Reading the Interface Between an Antibody Fv and a DUF1801 Protein

An asparagine near the end of a helix, just before a short loop of small residues, was the most distinctive feature of the site considered here. It belongs to a DUF1801 domain-containing protein from Maritalea, and the sequence used may be only one domain of that protein. The binder was an antibody Fv, with a heavy and a light chain. All structures and binding outcomes below are model outputs, and none was measured.

Target sequence: MSVVQTLILKIKAKTHLSDIIDQKIGEYQTAHRDVLCQLRALIHQVGANTAGCGQIVEALKWNQISFLTQKPKSGTTIRFDKNSSGTISLYVNCNTSLIERFRHHYPKDFTYIGTREVVLPADLSVVKTELAHMIAMALTYHQNKRNQI

Starting design: VH: DVQLQESGPSLVKPSQTLSLTCSVTGDSIADFQWSWIRKFPGNRLEYMGYVDFLGRAVYNPSLKSRISITRDTSKNQYYLDLNSVTTEDTATYYCANGALNYWGQGTLVTVSA VL: DIVLTQSPATLSVTPGNSVSLSCRASQSVGSNLHWYQQKSHESPRLLIKAADTLMSGIPSRFSGSGSGTDFTLSINSVETEDFGMYFCQQYSNNSYTFGGGTKLEIK

Predicted structure:
């Protein structure tokens, strides 16, 4: 493999991570794209402002836009995708207590389906504060099991 | 983009309540956790507590029941009340976000008769 | 409470030389440790998040390492703007605590 071919592969690898999420968002209808972009921005903002939160890593998990934490692995994976109601849902690992905790704090602000899904409204501005809190809980899920502060 | 600024009296008499305001610009305080920290003469830092997304406060146990941290989301402000102060409460008081990566300028409060 | 012990209390260095600052915790904090710089008449500035993650806008001559109970802040080729106080802070359990600080001063 030539030096030029190696450099091209390194550029594609770096571009692949960022462009894959941008490209995946672009596959959605315009209204969903706007919501997904707002959610992506909110996740990074909450992570940067929440004590104990690890580095946010973007990925595709089973073709769904996903957000993980590392250094430390402070929380559980958050995923977003369209749902059957025509909006976007937030998904968390079903083996966590997060949906139960979300329902406890926000029993009337969202529709919760099973143990992993929160149905989001089309206009996120009406629930931004509640959603920011839920994101913070997910991003620090493992950290919070060890801390009471 | 988030900016914090402390305000309040620079001099408080012993046994009185120290009351400070933190004014936040750049984001809504409803969306994050917000902290108070103080720095004593001699450069010792003490974390005092925070107010959370629900307006609930968590306090440093060393301050016991003397401390109250509250907020007013309509004014985008949060507050520190420290009761029954002594000269040992003389310090520079800082407001900061929950992750402690945005700090106010700090305000020196002197407790003396 | 978790006690953070920083050493040395004062470190005198000639600009251009490299230094290491130590922070030791009385019990494990995992990677839940931050490093702050505070220059005279300024507010504390977060340098290193989560033991080893350099904050945006912080020069690459700063680095952090360690986990559990032993942590190090390293400054390669100290510059005159680096003089001031350095604090570690833990956020692992029931309370957030700060170390006593290390003063970095010109030799």
């Amino acid at each position: 493999m030539s030096v030029v071919q190696t450099l091209i592969l390194k550029i594609k690898a770096k571009t692949h991570l960022s462009d894959i999420i941008d490209q995946k968002i672009g596959e959605y209808q315009t209204a969903h794209r706007d919501v997904l972009c707002q959610l992506r921005a909110l996740i990074h903002q909450v992570g940067a402002n929440t004590a104990g939160c690890g580095q946010i890593v973007e990925a595709l998990k089973w073709n769904q836009i996903s957000f993980l934490t590392q250094k430390p692995k402070s929380g559980t994976t958050i995923r977003f995708d369209k749902n059957s109601s025509g909006t976007i849902s937030l998904y968390v690992n079903c083996n966590t207590s997060l949906i139960e905790r979300f329902r406890h704090h926000y029993p009337k602000d969202f529709t919760y389906i099973g143990t992993r899904e929160v149905v989001l409204p089309a206009d996120l501005s009406v629930v931004k504060t509640e959603l920011a809190h839920m994101i913070a809980m997910a991003l620090t899920y493992h950290q919070n099991k060890r801390n009471q502060i | 983009d988030v900016q914090l600024q402390e305000s309040g009296p620079s001099l408080v008499k012993p046994s009185q309540t120290l009351s400070l305001t933190c004014s936040v610009t750049g984001d809504s305080i409803a969306d994050f956790q917000w902290s108070w920290i103080r720095k004593f003469p001699g450069n010792r830092l003490e974390y005092m507590g925070y107010v959370d997304f629900l307006g609930r406060a968590v306090y440093n146990p060393s301050l016991k029941s003397r401390i109250s941290i509250t907020r007013d989301t309509s004014k985008n402000q949060y507050y520190l009340d420290l009761n029954s102060v002594t000269t040992e409460d003389t310090a520079t008081y800082y407001c900061a976000n929950g992750a402690l990566n945005y700090w106010g300028q700090g305000t020196l409060v002197t407790v003396s008769a | 409470d978790i006690v953070l012990t920083q050493s040395p209390a004062t470190l005198s260095v000639t600009p251009g030389n490299s230094v290491s600052l130590s922070c030791r915790a009385s019990q494990s904090v995992g990677s839940n440790l931050h490093w702050y710089q505070q220059k005279s008449h300024e507010s504390p500035r977060l340098l290193i998040k989560a033991a080893d993650t350099l904050m945006s806008g912080i020069p690459s001559r700063f680095s952090g390492s360690g986990s559990g109970t032993d942590f190090t802040l390293s400054i390669n080729s100290v510059e005159t703007e680096d003089f001031g106080m350095y604090f570690c802070q833990q956020y692992s359990n029931n309370s957030y605590t700060f170390g006593g600080g290390t003063k970095l001063e010109i030799k």

Residues are numbered sequentially along each chain, not by an antibody convention. Binder residues are marked heavy or light, and all others belong to the target.

The asparagine, N49, lay against heavy F32 and heavy A99 in the starting model and formed a hydrogen bond with heavy N97. The first two heavy-chain loops reached a helix bearing K128, T129, A132, H133 and A136, while light Y91 rested on the loop residues A51 and G52. Each step made one swap in the incumbent, the best design up to that point.

The first step was heavy D31N, in CDR-H1. The aspartate had packed against K128, formed a salt bridge with it and hydrogen-bonded to T129. The swap was predicted to be strongly beneficial, and the variant became the incumbent. The asparagine kept the bond to T129 but gave up the contacts with K128. Elsewhere, heavy Q33 gained a hydrogen bond to the backbone of A51, light N32 met P72 and light A50 met K71, while heavy L54, V58 and A99 lost their packing on Y106, I149 and T50, respectively. Such scattered changes suggest that the whole Fv settled differently. A charged group is costly to strip of water, and a neutral amide of similar shape may have served T129 more cheaply.

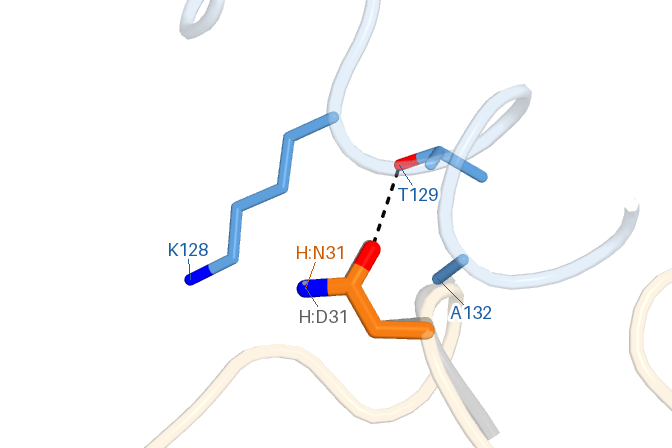
Heavy D31N beside target K128, T129 and A132, with the old side chain in gray, the new one in orange and the target residues in blue. Only one of the repeated predictions is pictured each time, with dashes for its possible hydrogen bonds; the discussion ignores those that don't recur across predictions.

The next swap, heavy D27A, removed another acid from the same loop. In the incumbent, this aspartate hydrogen-bonded to Q45 and formed a salt bridge with K128. The variant was a far poorer predicted binder and was set aside. The model could not place it on the target with confidence, so there were no new contacts to read. The carboxylate had linked two parts of the target, probably an anchoring role that a methyl group could not fill.

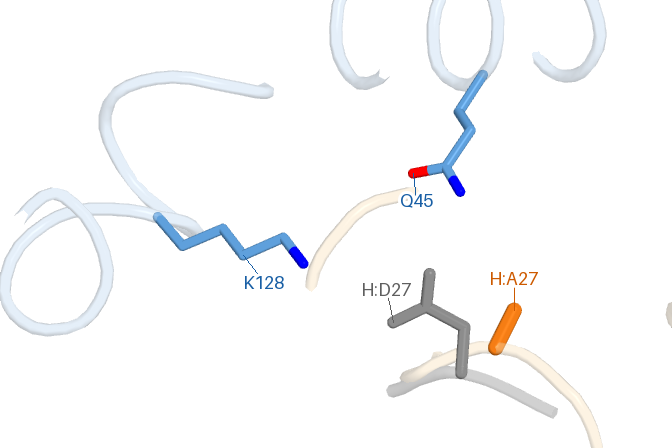
Heavy D27A with target Q45 and K128.

Heavy F32T replaced a CDR-H1 phenylalanine whose ring lay across Q45, V46 and N49. This was predicted to be deleterious, and the incumbent stood. Threonine packed only on N49, although heavy A99 picked up a backbone-to-backbone hydrogen bond with that residue. The short, branched side chain apparently left uncovered a stretch of helix that the broad ring had shielded.

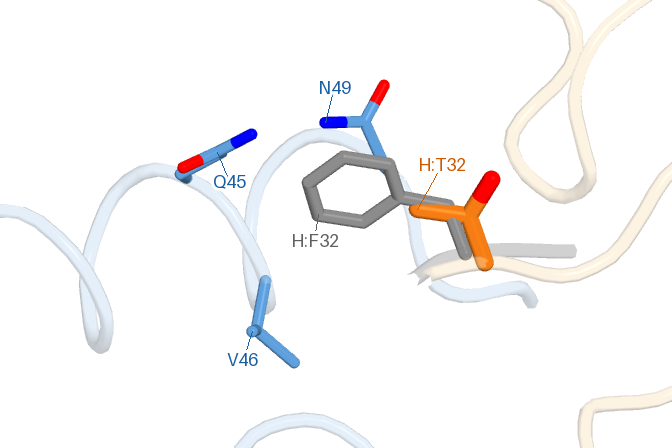
Heavy F32T with target Q45, V46 and N49.

In CDR-L1, light N32A shortened an asparagine that packed against P72. The result was a poorer predicted binder, which was not kept. Alanine only grazed the proline. Light Y91 gained packing on P72 and a hydrogen bond to the backbone of K71 but left A51, and light A50 gained contact with Q55. The asparagine may have filled a space that its neighbors could make up for only by giving up a better arrangement.

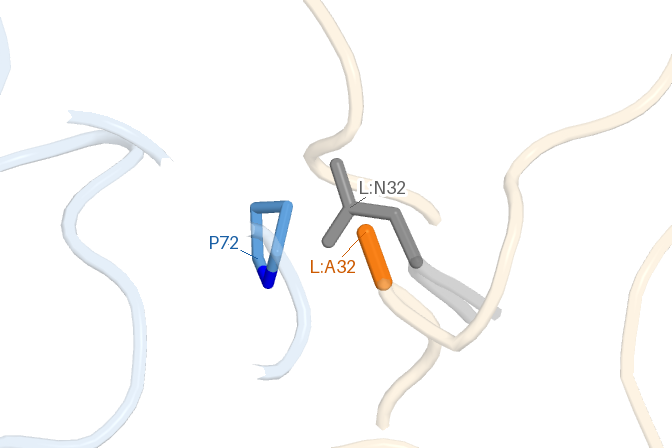
Light N32A with target P72.

Heavy N31H put an imidazole in place of the amide that hydrogen-bonded to T129. The swap was predicted to be neutral, so asparagine stayed. Histidine preserved the bond and also packed on K128 and T129. Like asparagine, it can donate or accept a hydrogen bond without carrying a negative charge, which may explain why the two were about equivalent. The extra packing brought no evident benefit.

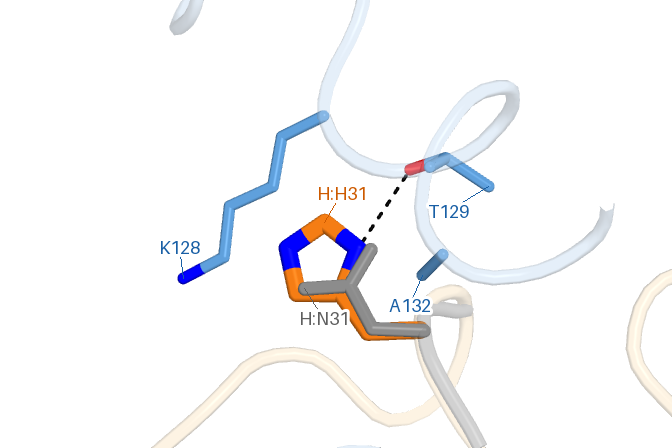
Heavy N31H with target K128, T129 and A132.

With heavy F32M, the ring covering Q45, V46 and N49 gave way to a flexible hydrophobic chain. This variant was a poorer predicted binder than the incumbent and was dropped. Methionine, like threonine, packed on N49 alone, and the backbone bond between heavy A99 and N49 appeared again. Hydrophobicity by itself seemed insufficient, and the breadth and rigidity of the ring probably mattered.

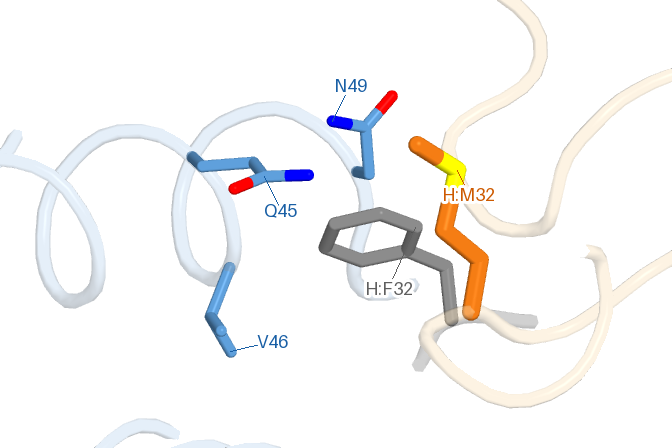
Heavy F32M with target Q45, V46 and N49.

Heavy F32V exchanged the same ring, with the same helix contacts, for a compact branched hydrocarbon. The prediction was strongly deleterious, and phenylalanine was retained. No reliable pose emerged. Valine is presumably too short to span the patch, though without contacts to inspect it is unclear why it fared so much worse than the similarly shaped threonine.

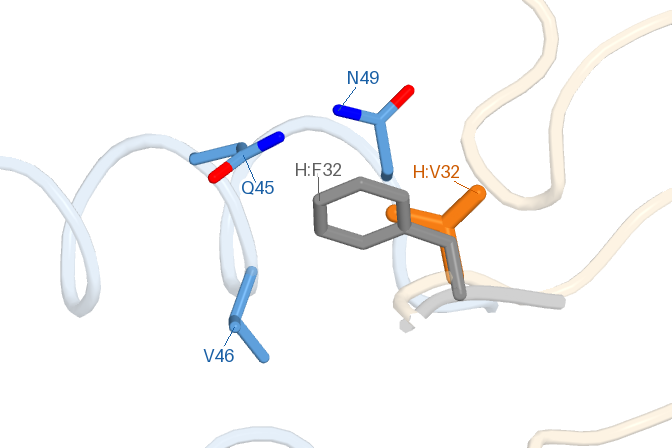
Heavy F32V with target Q45, V46 and N49.

In CDR-H3, heavy G98P altered a glycine whose backbone hydrogen-bonded to the backbone of N49. It gave a far poorer predicted binder and was discarded. Here too the model found no trustworthy placement. Proline has no backbone NH to donate and cannot adopt many of the conformations open to glycine, and either limitation could have disturbed the close approach of this loop to N49.

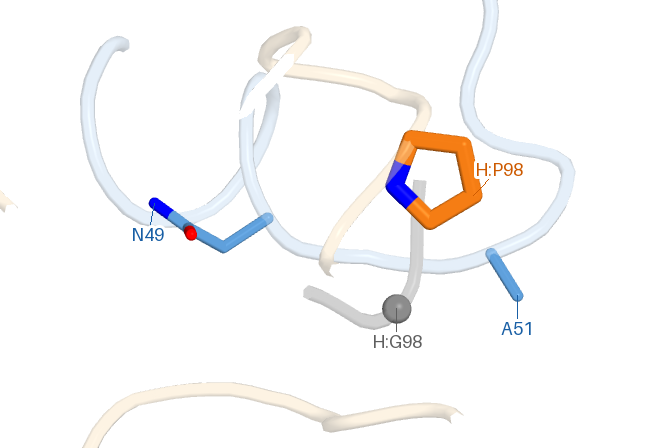
Heavy G98P with target N49 and A51, the variant laid onto the earlier design's pose.

Heavy R56S, in CDR-H2, removed a long basic side chain that only brushed Q148 and I149 at the target's C-terminal end. The effect was predicted to be neutral, and the incumbent was unchanged. Serine made no persistent contact with the target, while heavy A99 gained the backbone bond to N49. The arginine had probably contributed little, as is common for flexible residues at the rim of an interface.

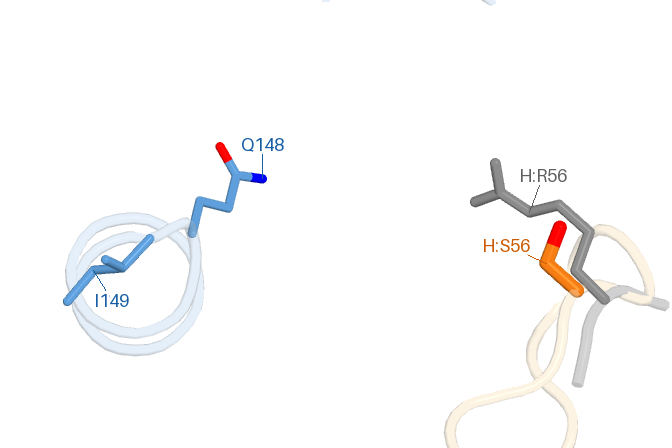
Heavy R56S with target Q148 and I149.

Heavy N31T offered T129 a hydroxyl in place of the asparagine's hydrogen-bonding amide. The swap was predicted to be deleterious and was not carried forward. Threonine lost the bond and made only glancing contact with K128, T129 and A132. Its hydroxyl sits closer to the backbone than the amide does, and may have been poorly placed to reach its partner.

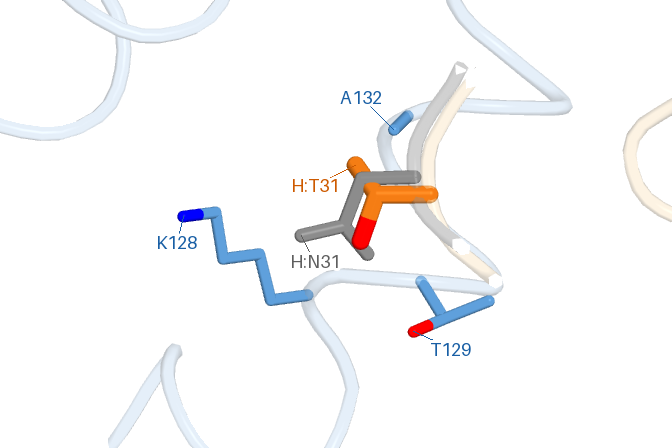
Heavy N31T with target K128, T129 and A132.

Heavy N31S replaced the same amide, bonded to T129, with a smaller, unbranched alcohol. The serine variant was a poorer predicted binder, leaving the incumbent in place. It nevertheless kept a hydrogen bond to T129, so the contacts do not explain the loss. Together with the threonine result, this suggested that the size and reach of the polar side chain counted as well as the bond itself.

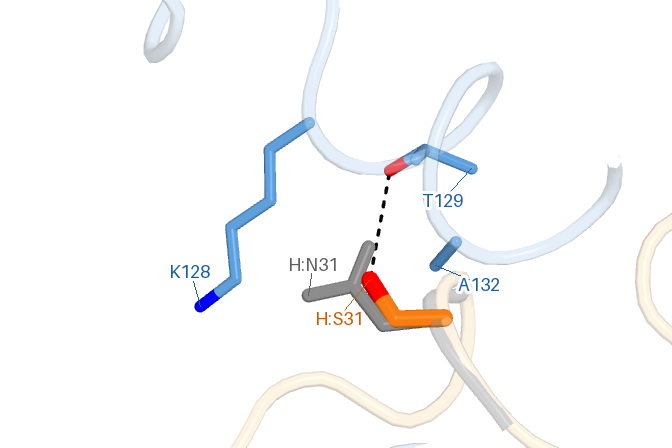
Heavy N31S with target K128, T129 and A132.

Heavy A99G deleted a CDR-H3 methyl group that packed on N49. This yielded a better predicted binder, and the new incumbent carried heavy D31N/A99G. Glycine lay lightly along A48, N49, T50 and A51, with no substantial packing of its own. The gain therefore had no obvious source in the contacts. One possibility is that a smaller, more flexible residue let the loop fit more comfortably around the end of the target helix.

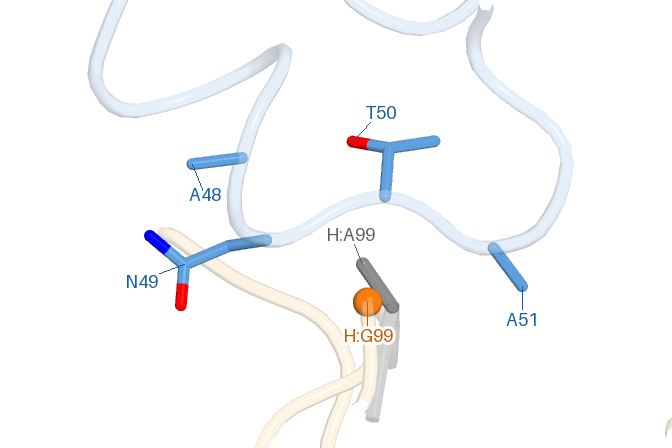
Heavy A99G with target A48, N49, T50 and A51.

Light S31G likewise removed a small side chain, a CDR-L1 serine that packed against K71. Predicted binding was about the same, and the serine was kept. Glycine scarcely touched K71, while heavy Y50 gained packing on A51. Either the serine contact was worth little or the small adjustment elsewhere offset its loss.

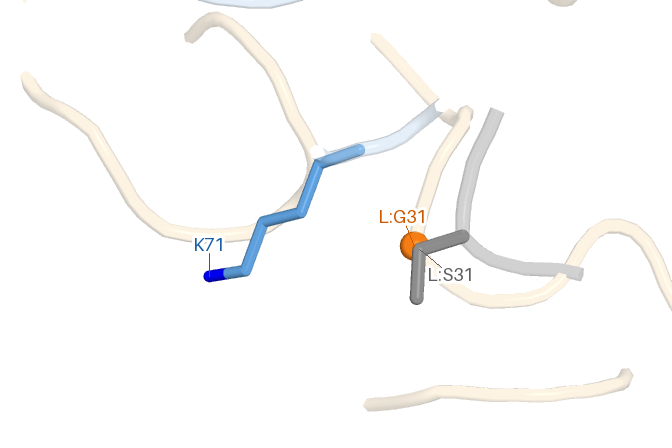
Light S31G with target K71.

Heavy G98P was then made in the incumbent with glycine at heavy position 99, where heavy G98 still shared a backbone hydrogen bond with N49. Once again it was predicted to be strongly deleterious and was rejected. This time there was a pose to examine: proline packed on N49, T50 and A51, but the backbone bond was gone. Light Y96 gained a hydrogen bond to the backbone of G52, and light Y91 lost its packing on A51. The added contacts apparently could not replace the backbone pairing or the loop shape that glycine allowed.

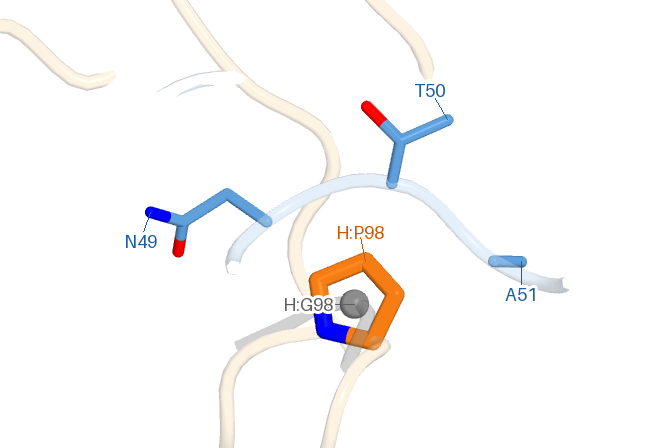
Heavy G98P with target N49, T50 and A51.

Heavy N31Y introduced a large aromatic residue where the asparagine now packed on K128 as well as hydrogen-bonding to T129. The variant was a far poorer predicted binder, and the incumbent held. Tyrosine packed on both residues but made no hydrogen bond to T129. The salt bridge from heavy D27 to K128 also disappeared, as did the hydrogen bonds from heavy G98 to N49 and from light T53 to Q55. A ring larger than histidine's may have pushed the Fv out of register, with effects reaching the light chain.

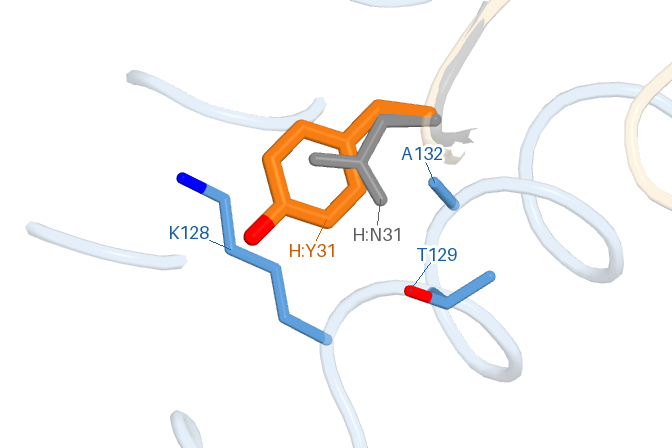
Heavy N31Y with target K128, T129 and A132.

The best design overall was thus heavy D31N/A99G, a far better predicted binder than the starting Fv, with a confidently modelled interface.

Final design: VH: DVQLQESGPSLVKPSQTLSLTCSVTGDSIANFQWSWIRKFPGNRLEYMGYVDFLGRAVYNPSLKSRISITRDTSKNQYYLDLNSVTTEDTATYYCANGGLNYWGQGTLVTVSA VL: DIVLTQSPATLSVTPGNSVSLSCRASQSVGSNLHWYQQKSHESPRLLIKAADTLMSGIPSRFSGSGSGTDFTLSINSVETEDFGMYFCQQYSNNSYTFGGGTKLEIK

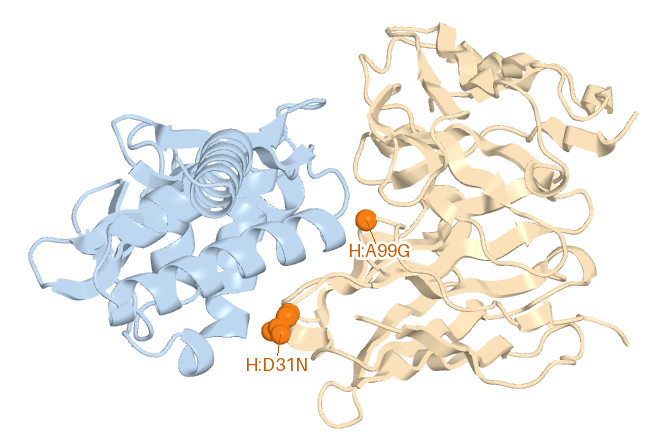
The final complex, with the target in pale blue, the binder in pale orange and the side chains that differ from the start as orange spheres.

For this target, the predictions favored a close fit around N49, with a broad aromatic ring at heavy 32 covering Q45, V46 and N49, and glycines at heavy 98 and 99, the first pairing with the N49 backbone. Beside K128 and T129, they favored an acid at heavy 27 and a medium-sized, uncharged hydrogen-bonding residue at heavy 31, either asparagine or histidine. Against P72, asparagine at light 32 was preferred to alanine. Heavy 56 and light 31 tolerated the smaller residues tried.

Other contacts in the final model were never tested by a swap. These included the hydrogen bonds of heavy Q33, N97 and N101 to A51, N49 and A48, respectively, the packing of heavy F53 and L54 around H133, and that of light Y91 and Y96 on A51. They also included the salt bridge from light D52 to K71 and the hydrogen bond from light T53 to Q55. The choices the predictions argued against were alanine at heavy 27, smaller or nonaromatic residues at heavy 32, proline at heavy 98, and an acid, a short alcohol or a bulky tyrosine at heavy 31.